Minibinder design against an actinomycete universal stress protein

The target was a universal stress protein from Actinomycetes, possibly a single domain of it.

Target sequence: MTVAVAHHASGASAYVMEAAVDEAARRDTTLVVINVVTTKDLDTEEALRSGIGGLVEQAAAARGVDGVGWEVVIATSEDATIDDTATAILDAAEAAGAQMLVIGARRRSRVGKAFLGSVTQELLLDSSVPVLVVKDPVSA

The starting design was an 80-residue minibinder: QEYLEFRPDDDDDEYRTTFRFGGRTFAAGFPSSSSSSSSSSDLALFAIVALLFGDVRELSPDVAEAEYDGETYTYRAVDD

A model of the two together, with the target as the first chain:
Amino acid sequence: MTVAVAHHASGASAYVMEAAVDEAARRDTTLVVINVVTTKDLDTEEALRSGIGGLVEQAAAARGVDGVGWEVVIATSEDATIDDTATAILDAAEAAGAQMLVIGARRRSRVGKAFLGSVTQELLLDSSVPVLVVKDPVSA
Amino acid sequence: QEYLEFRPDDDDDEYRTTFRFGGRTFAAGFPSSSSSSSSSSDLALFAIVALLFGDVRELSPDVAEAEYDGETYTYRAVDD
Repeated sequence: MTVAVAHHASGASAYVMEAAVDEAARRDTTLVVINVVTTKDLDTEEALRSGIGGLVEQAAAARGVDGVGWEVVIATSEDATIDDTATAILDAAEAAGAQMLVIGARRRSRVGKAFLGSVTQELLLDSSVPVLVVKDPVSA
Repeated sequence: QEYLEFRPDDDDDEYRTTFRFGGRTFAAGFPSSSSSSSSSSDLALFAIVALLFGDVRELSPDVAEAEYDGETYTYRAVDD
């Protein structure tokens, strides 16, 4: 059993990673970081793992958490479509034995209604495990 | 920072939404296959949007309210 976190290139990954580290520590389990790419090769994977490892260690330090085991899973989204990206994340989480999926949410619009973004909405609707949604800090 | 735990439905035909806000745990249920004009998943998503981006206030030690775009959702604390 693991805690999975979806690390999508956006700008809020530090706060999401901190919440994911906290949850893995609380549950005494491994953190699995899922990163979705459209092209997969060995050099890119090593660089991604190294960068993500740094983010995990920074998040652990920020939360005062020691000893959380973590792994990186690189998942491929062939067409980079919204549906394909969410499916890749969910499949990777299931393959990792995740008991929870951690994702970020940003406010998309100030006009009329805010919404979660299409990938986030699909993850919430299609996940077979609880989803922890982490809000970005609101700027003035 | 703020976060929400959204739990999938089990055999009760409801989405069970539990979330932590301000260090407290709140819960509400949403029908998973309601006969409303919106699907139950839409109602759960709107409630999540209200919790994340709306005005959340404590009405009492056991009751929180989330309001967004004229819609109001009421949640009860489930802490011990």

The target's site comprised strand residues (M100, A105, K113 to F115 and V131 to K135), helix residues (Y15, A19, Q121, L124 and L125) and nearby loops that included R106, R107, L116 and P130. All structures and binding outcomes described here were computed, and none was measured.

Initially, the binder's first strand paired with the target's backbone at V131, V133 and K135, while its helix lay against target A114, L116, L124 and L125. Each variant was made from, and compared with, the best design so far, called the incumbent. All edits were in the binder.

F6L/S41G/L52Y was predicted to weaken binding. In the incumbent, F6 rested on target L124 and bonded to the backbone of V131, S41 touched target L125, and the backbone of L52 hydrogen-bonded to target K135. The variant could not be placed reliably on the target, leaving the cause unclear. The starting design stayed the incumbent.

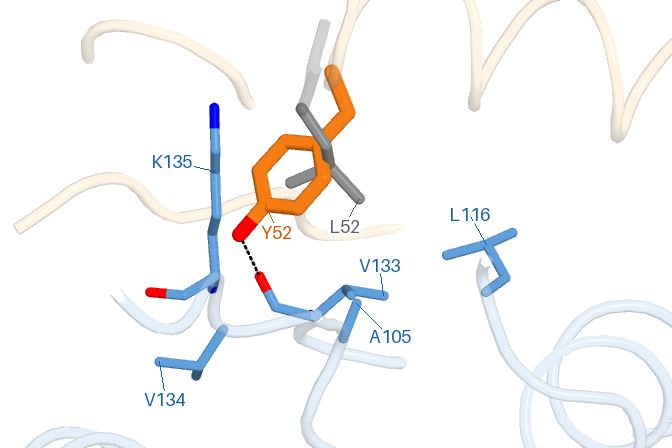
L52Y near target A105, L116, V133 and K135, with the old side chain gray, the new one orange and target residues blue. In every panel, a dashed line is a polar contact in that particular model; a bond that most other predictions lack is treated as absent in the text.

With E2R/F6V/D10K, predicted affinity was higher, and all three edits were carried forward. Loop residue K10 formed a salt bridge with target D126 and a hydrogen bond to the backbone of L125, where D10 had made no lasting contact. V6 preserved phenylalanine's contacts with target L124 and V131, and R2 kept the backbone bond to target K135 without packing against it. Binder F53 lost touch with target R106 and L116. Placing a positive charge near an aspartate plausibly helped, although no edit was isolated.

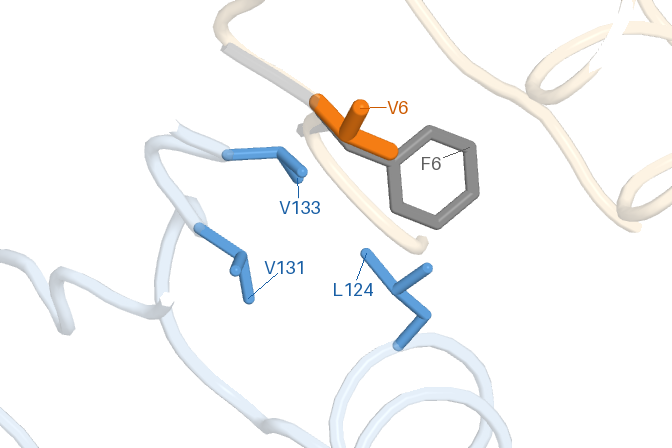
F6V beside target L124, V131 and V133.

R7E/S41T/D69E was computed to be unfavorable and was dropped. The longer E69 gave up the salt bridge from D69 to target K113, only grazing that lysine and its neighbors. Binder Y68 also lost its hydrogen bond to the backbone of target A114. These losses may have outweighed the closer contact of E7 with target P130 and a few gains elsewhere. T41 touched target L125 as serine had.

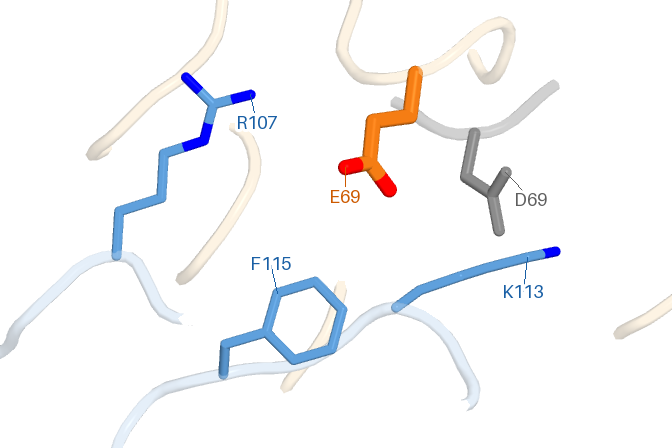
D69E with target R107, K113 and F115.

L52Y alone was predicted to diminish binding sharply, so the incumbent stood. In the helix, L52 had packed against target V133 while its backbone bonded to K135. The variant had no trustworthy pose, but a bulky ring with a polar tip was probably a poor substitute for leucine against this nonpolar patch.

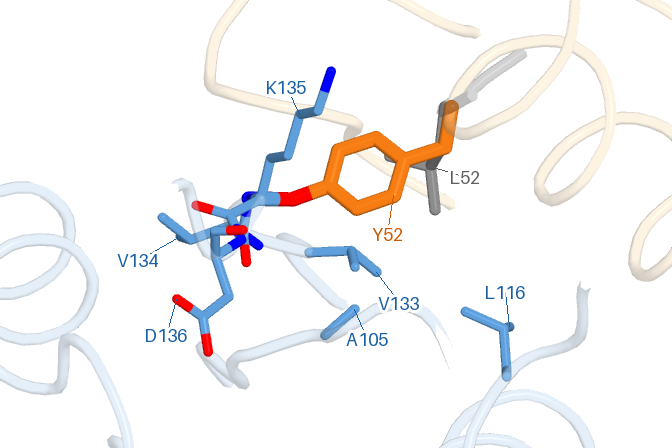
L52Y amid target A105, L116 and V133 to D136.

For Y3I/K10H/F53Q, predicted binding was greatly reduced, and the variant was set aside. Y3 had covered target L132 and V134, K10 had paired with target D126, and F53 had lain against target R107, A114 and K135. The edits removed two aromatic rings and a dependable positive charge, but with no reliable model of the complex, their effects could not be separated.

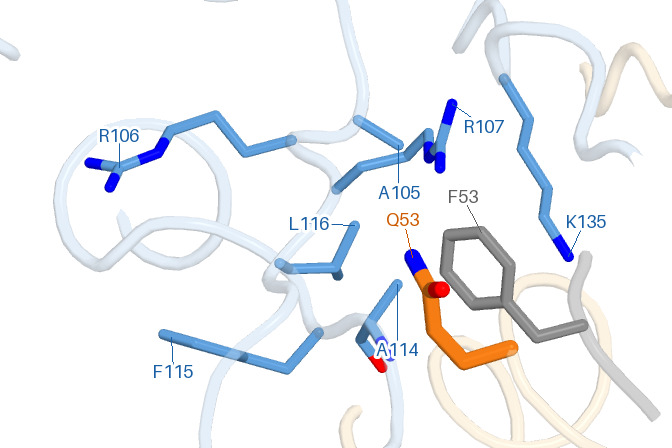
F53Q among target A105 to R107, A114 to L116 and K135.

L4F/S41A/L52Q gave a much lower predicted affinity and was discarded. L4 had paired with the backbone of target V133, S41 had touched target L125, and L52 had met the V133 side chain. Again the binding geometry was uncertain. A polar amide at position 52 might have suited that valine poorly, though the other edits could have contributed.

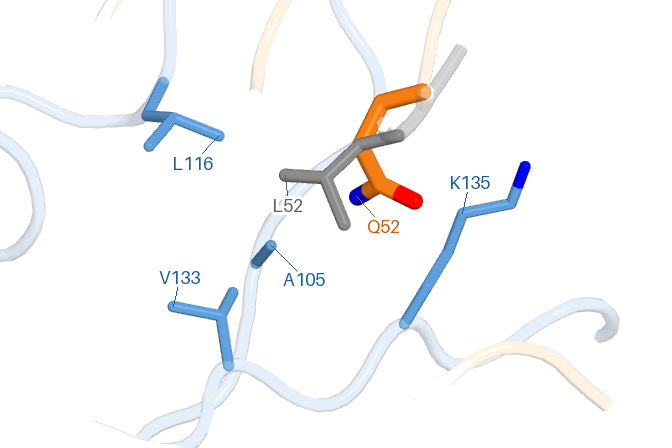
L52Q next to target A105, L116, V133 and K135.

Y15F was predicted to strengthen binding greatly and became the incumbent. On the binder's second strand, either ring packed against target L125, and shedding the hydroxyl presumably made a better match for that leucine. Contacts also shifted elsewhere: binder Y3 moved from target L132 to A19, L4 gained packing on target V133, F53 regained target R106, and K10 lost its hydrogen bond to target L125. The benefit may therefore have involved a resettling of the whole interface.

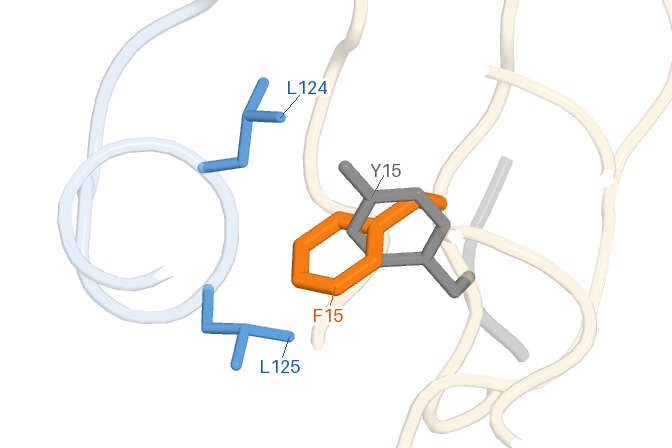
Y15F beside target L124 and L125, with the old binder laid onto the new pose.

Predicted affinity was far lower with F53Y, which was not kept. At this helix position, phenylalanine had nestled among target R106, R107, A114, L116 and K135. Tyrosine made a hydrogen bond to the backbone of target A105 but lost R106 and L116. Accommodating the hydroxyl seemed to cost more in packing than the new bond returned.

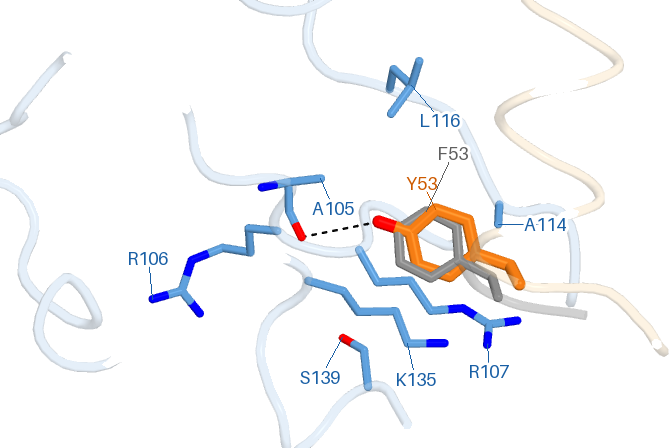
F53Y surrounded by target A105 to R107, A114, L116 and K135.

Q1E/P8A/F15Y was computed to be strongly unfavorable, leaving the incumbent in place. E1 lost a faint contact with target K135, and A8 no longer rested on target S128 and V129. The restored tyrosine hydrogen-bonded to the backbone of target L125, but binder L4 and V6 stopped packing on target V133 and L124, respectively. The result agreed with the earlier preference for phenylalanine at position 15, though the accompanying edits may have shared the cost.

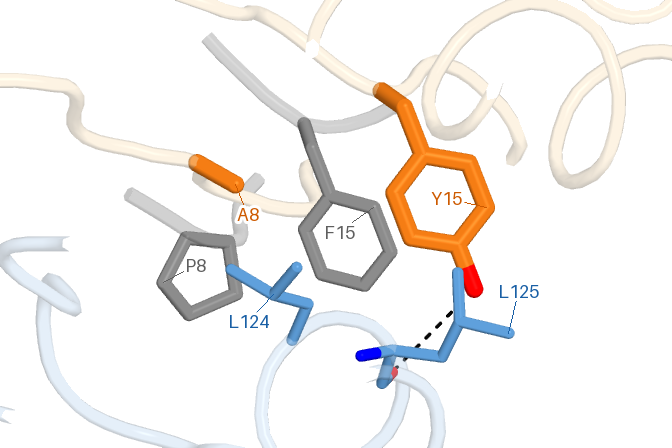
P8A/F15Y with target L124 and L125, the old binder laid onto the new pose.

Predicted binding was essentially unchanged by Y3F/L4V/R7V, and the incumbent was retained. Along the first strand, F3 kept target V134 but lost A19, V4 kept its backbone bond to target V133 without the packing, and V7 took over arginine's contact with target P130. Binder F15 also reached target L124, while E5 lost P130. This stretch appeared to tolerate some side-chain variation with its backbone pairing intact.

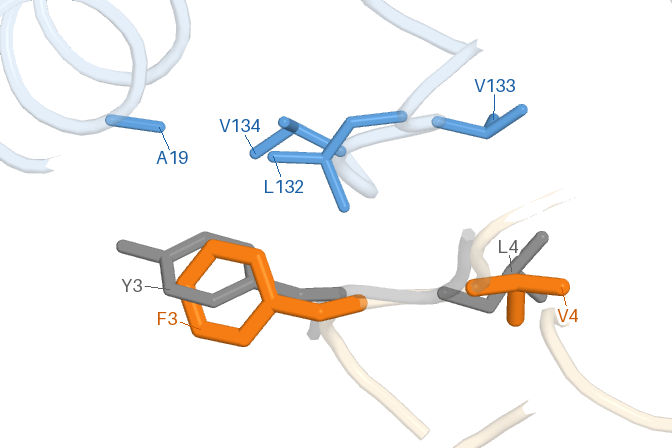
Y3F/L4V alongside target A19 and L132 to V134.

L45S was predicted to weaken binding markedly and was rejected. From the binder's helix, L45 had packed against target Q121 and L125. Serine hydrogen-bonded to Q121 but no longer reached L125, and binder L4 lost its packing on target V133. A small polar group apparently could not replace leucine's nonpolar cover of the target helix.

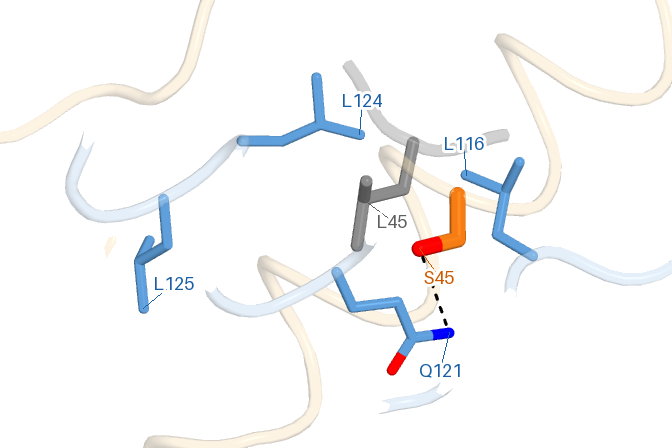
L45S facing target L116, Q121, L124 and L125.

With R2L/V49S/F53W, predicted binding was severely reduced, so none of the edits was adopted. L2 lost the backbone bond to target K135, and S49 only brushed target A114 and L116, where valine had packed. W53 extended to target A105 and F115 but left K135. The larger ring did not rescue the variant, although its own effect remained unknown.

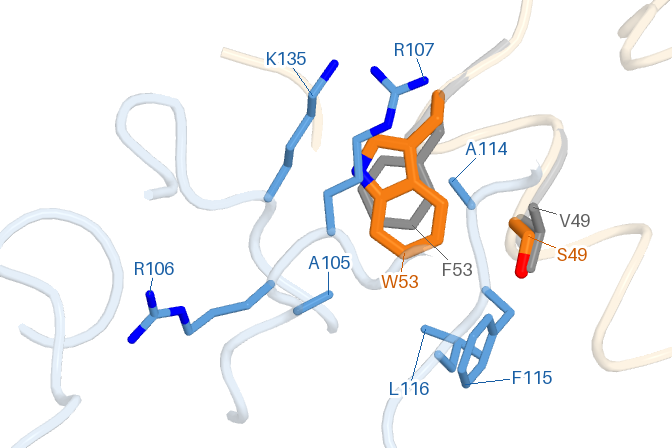
V49S/F53W with target A105 to R107, A114 to L116 and K135.

P8H was predicted to boost binding and gave a new incumbent. In the binder's first strand, proline had rested on target S128 and V129, whereas histidine only skimmed target S127. The contacts did not explain the gain. One possibility was that removing proline's rigid ring eased the strand's backbone.

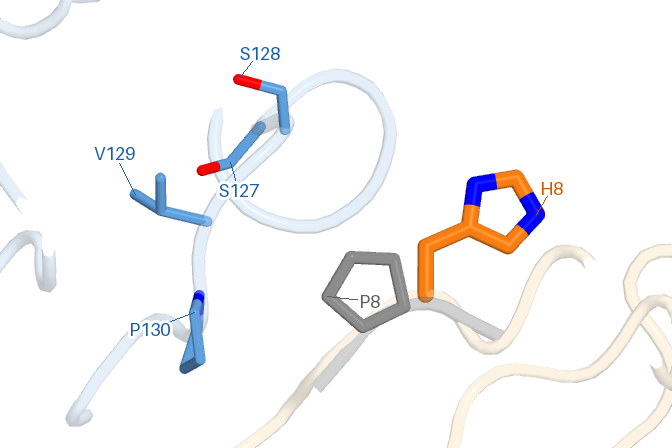
P8H near target S127 to P130.

S41A left predicted affinity about the same and was not carried forward. Alanine packed on target L125, which serine had only grazed. The extra contact from this small helix residue seemed to matter little.

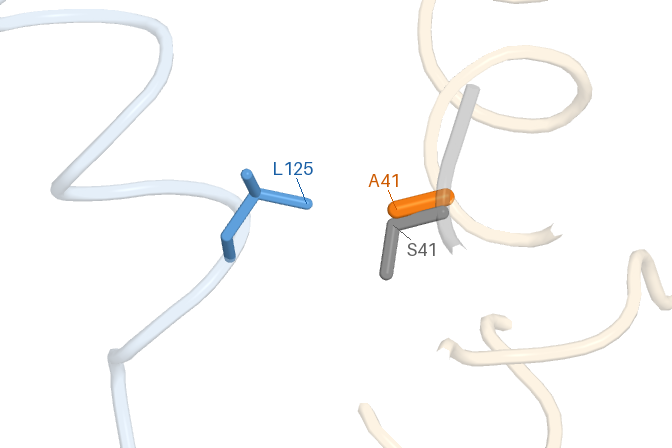
S41A next to target L125.

E5Q/V6L/L52Y was computed to be highly unfavorable, and the incumbent remained. Q5 made only glancing contacts where E5 had packed on target M100 and P130, while L6 kept valine's contacts with target L124 and V131. Y52 reached target A105 and hydrogen-bonded to the backbone of V133. However, binder R2 lost its backbone bond to target K135, and L4 and V49 lost their packing on target V133 and A114, respectively. Given the result for L52Y alone, the ring may have crowded its neighbors out of place.

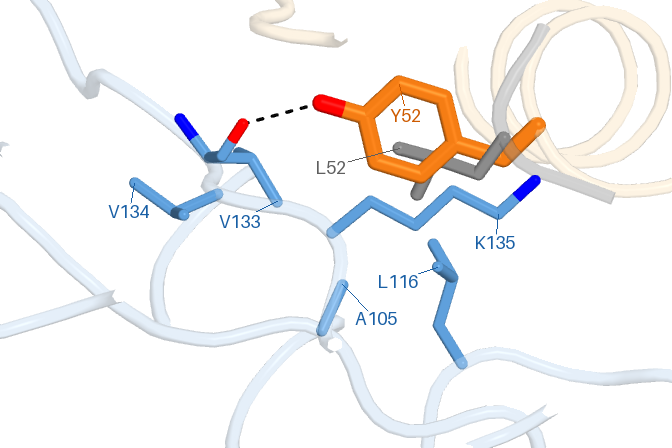
L52Y against target A105, L116 and V133 to K135.

Predicted affinity was much lower for L4W/F53D/Y68W, which was also dropped. D53 formed a salt bridge with target R107 but gave up the ring's packing on R106, A114, L116 and K135. W68 lost tyrosine's hydrogen bond and packing at target A114. W4 kept its contacts with target V133 and added K135, while binder R2 came close to that like-charged lysine. Binder L45 and L52 also lost target L125 and V133, respectively. The salt bridge probably could not repay so much lost packing.

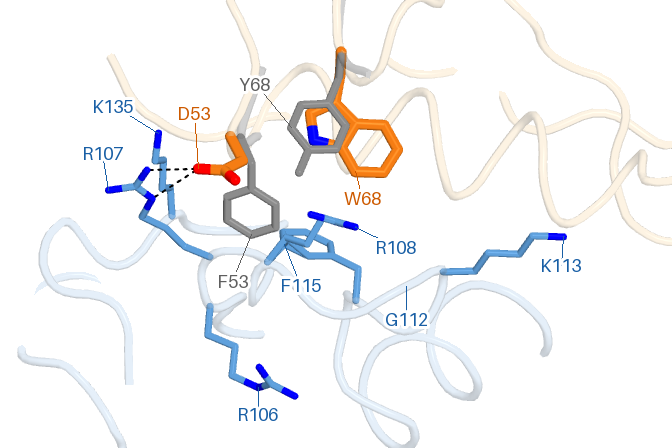
F53D/Y68W with target R106 to R108, G112, K113, F115 and K135.

The best design overall carried E2R/F6V/P8H/D10K/Y15F. Its predicted affinity was far higher than that of the starting design, and its interface was modelled with confidence.

Final sequence: QRYLEVRHDKDDDEFRTTFRFGGRTFAAGFPSSSSSSSSSSDLALFAIVALLFGDVRELSPDVAEAEYDGETYTYRAVDD

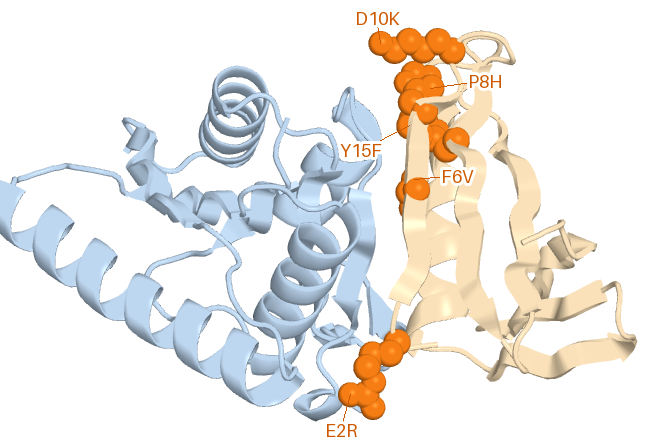
The final complex, with the target pale blue, the binder pale orange and the side chains that differ from the start as orange spheres.

The predictions favored a binder that paired a strand with the target and covered the adjoining nonpolar surface. Binder positions 2, 4 and 6 supplied backbone bonds to target K135, V133 and V131, with valine sufficient at position 6 and an aromatic ring at position 3 covering V134. Histidine was preferred to proline at position 8. Lysine at position 10 arrived in a favorable combination but held no steady contact in the final model.

The clearest predicted preferences were for nonpolar side chains of the right size: binder F15 and L45 against target L125, L52 against V133, and F53 among R106, R107, A114, L116 and K135. Binder V49 on target A114 and L116, Y68 bonded to the A114 backbone, and D69 paired with K113 also looked worth preserving, although they were edited only in combinations. The predictions argued against tyrosine at positions 15, 52 and 53, serine at position 45, and more generally against gaining a polar contact at the expense of nonpolar packing.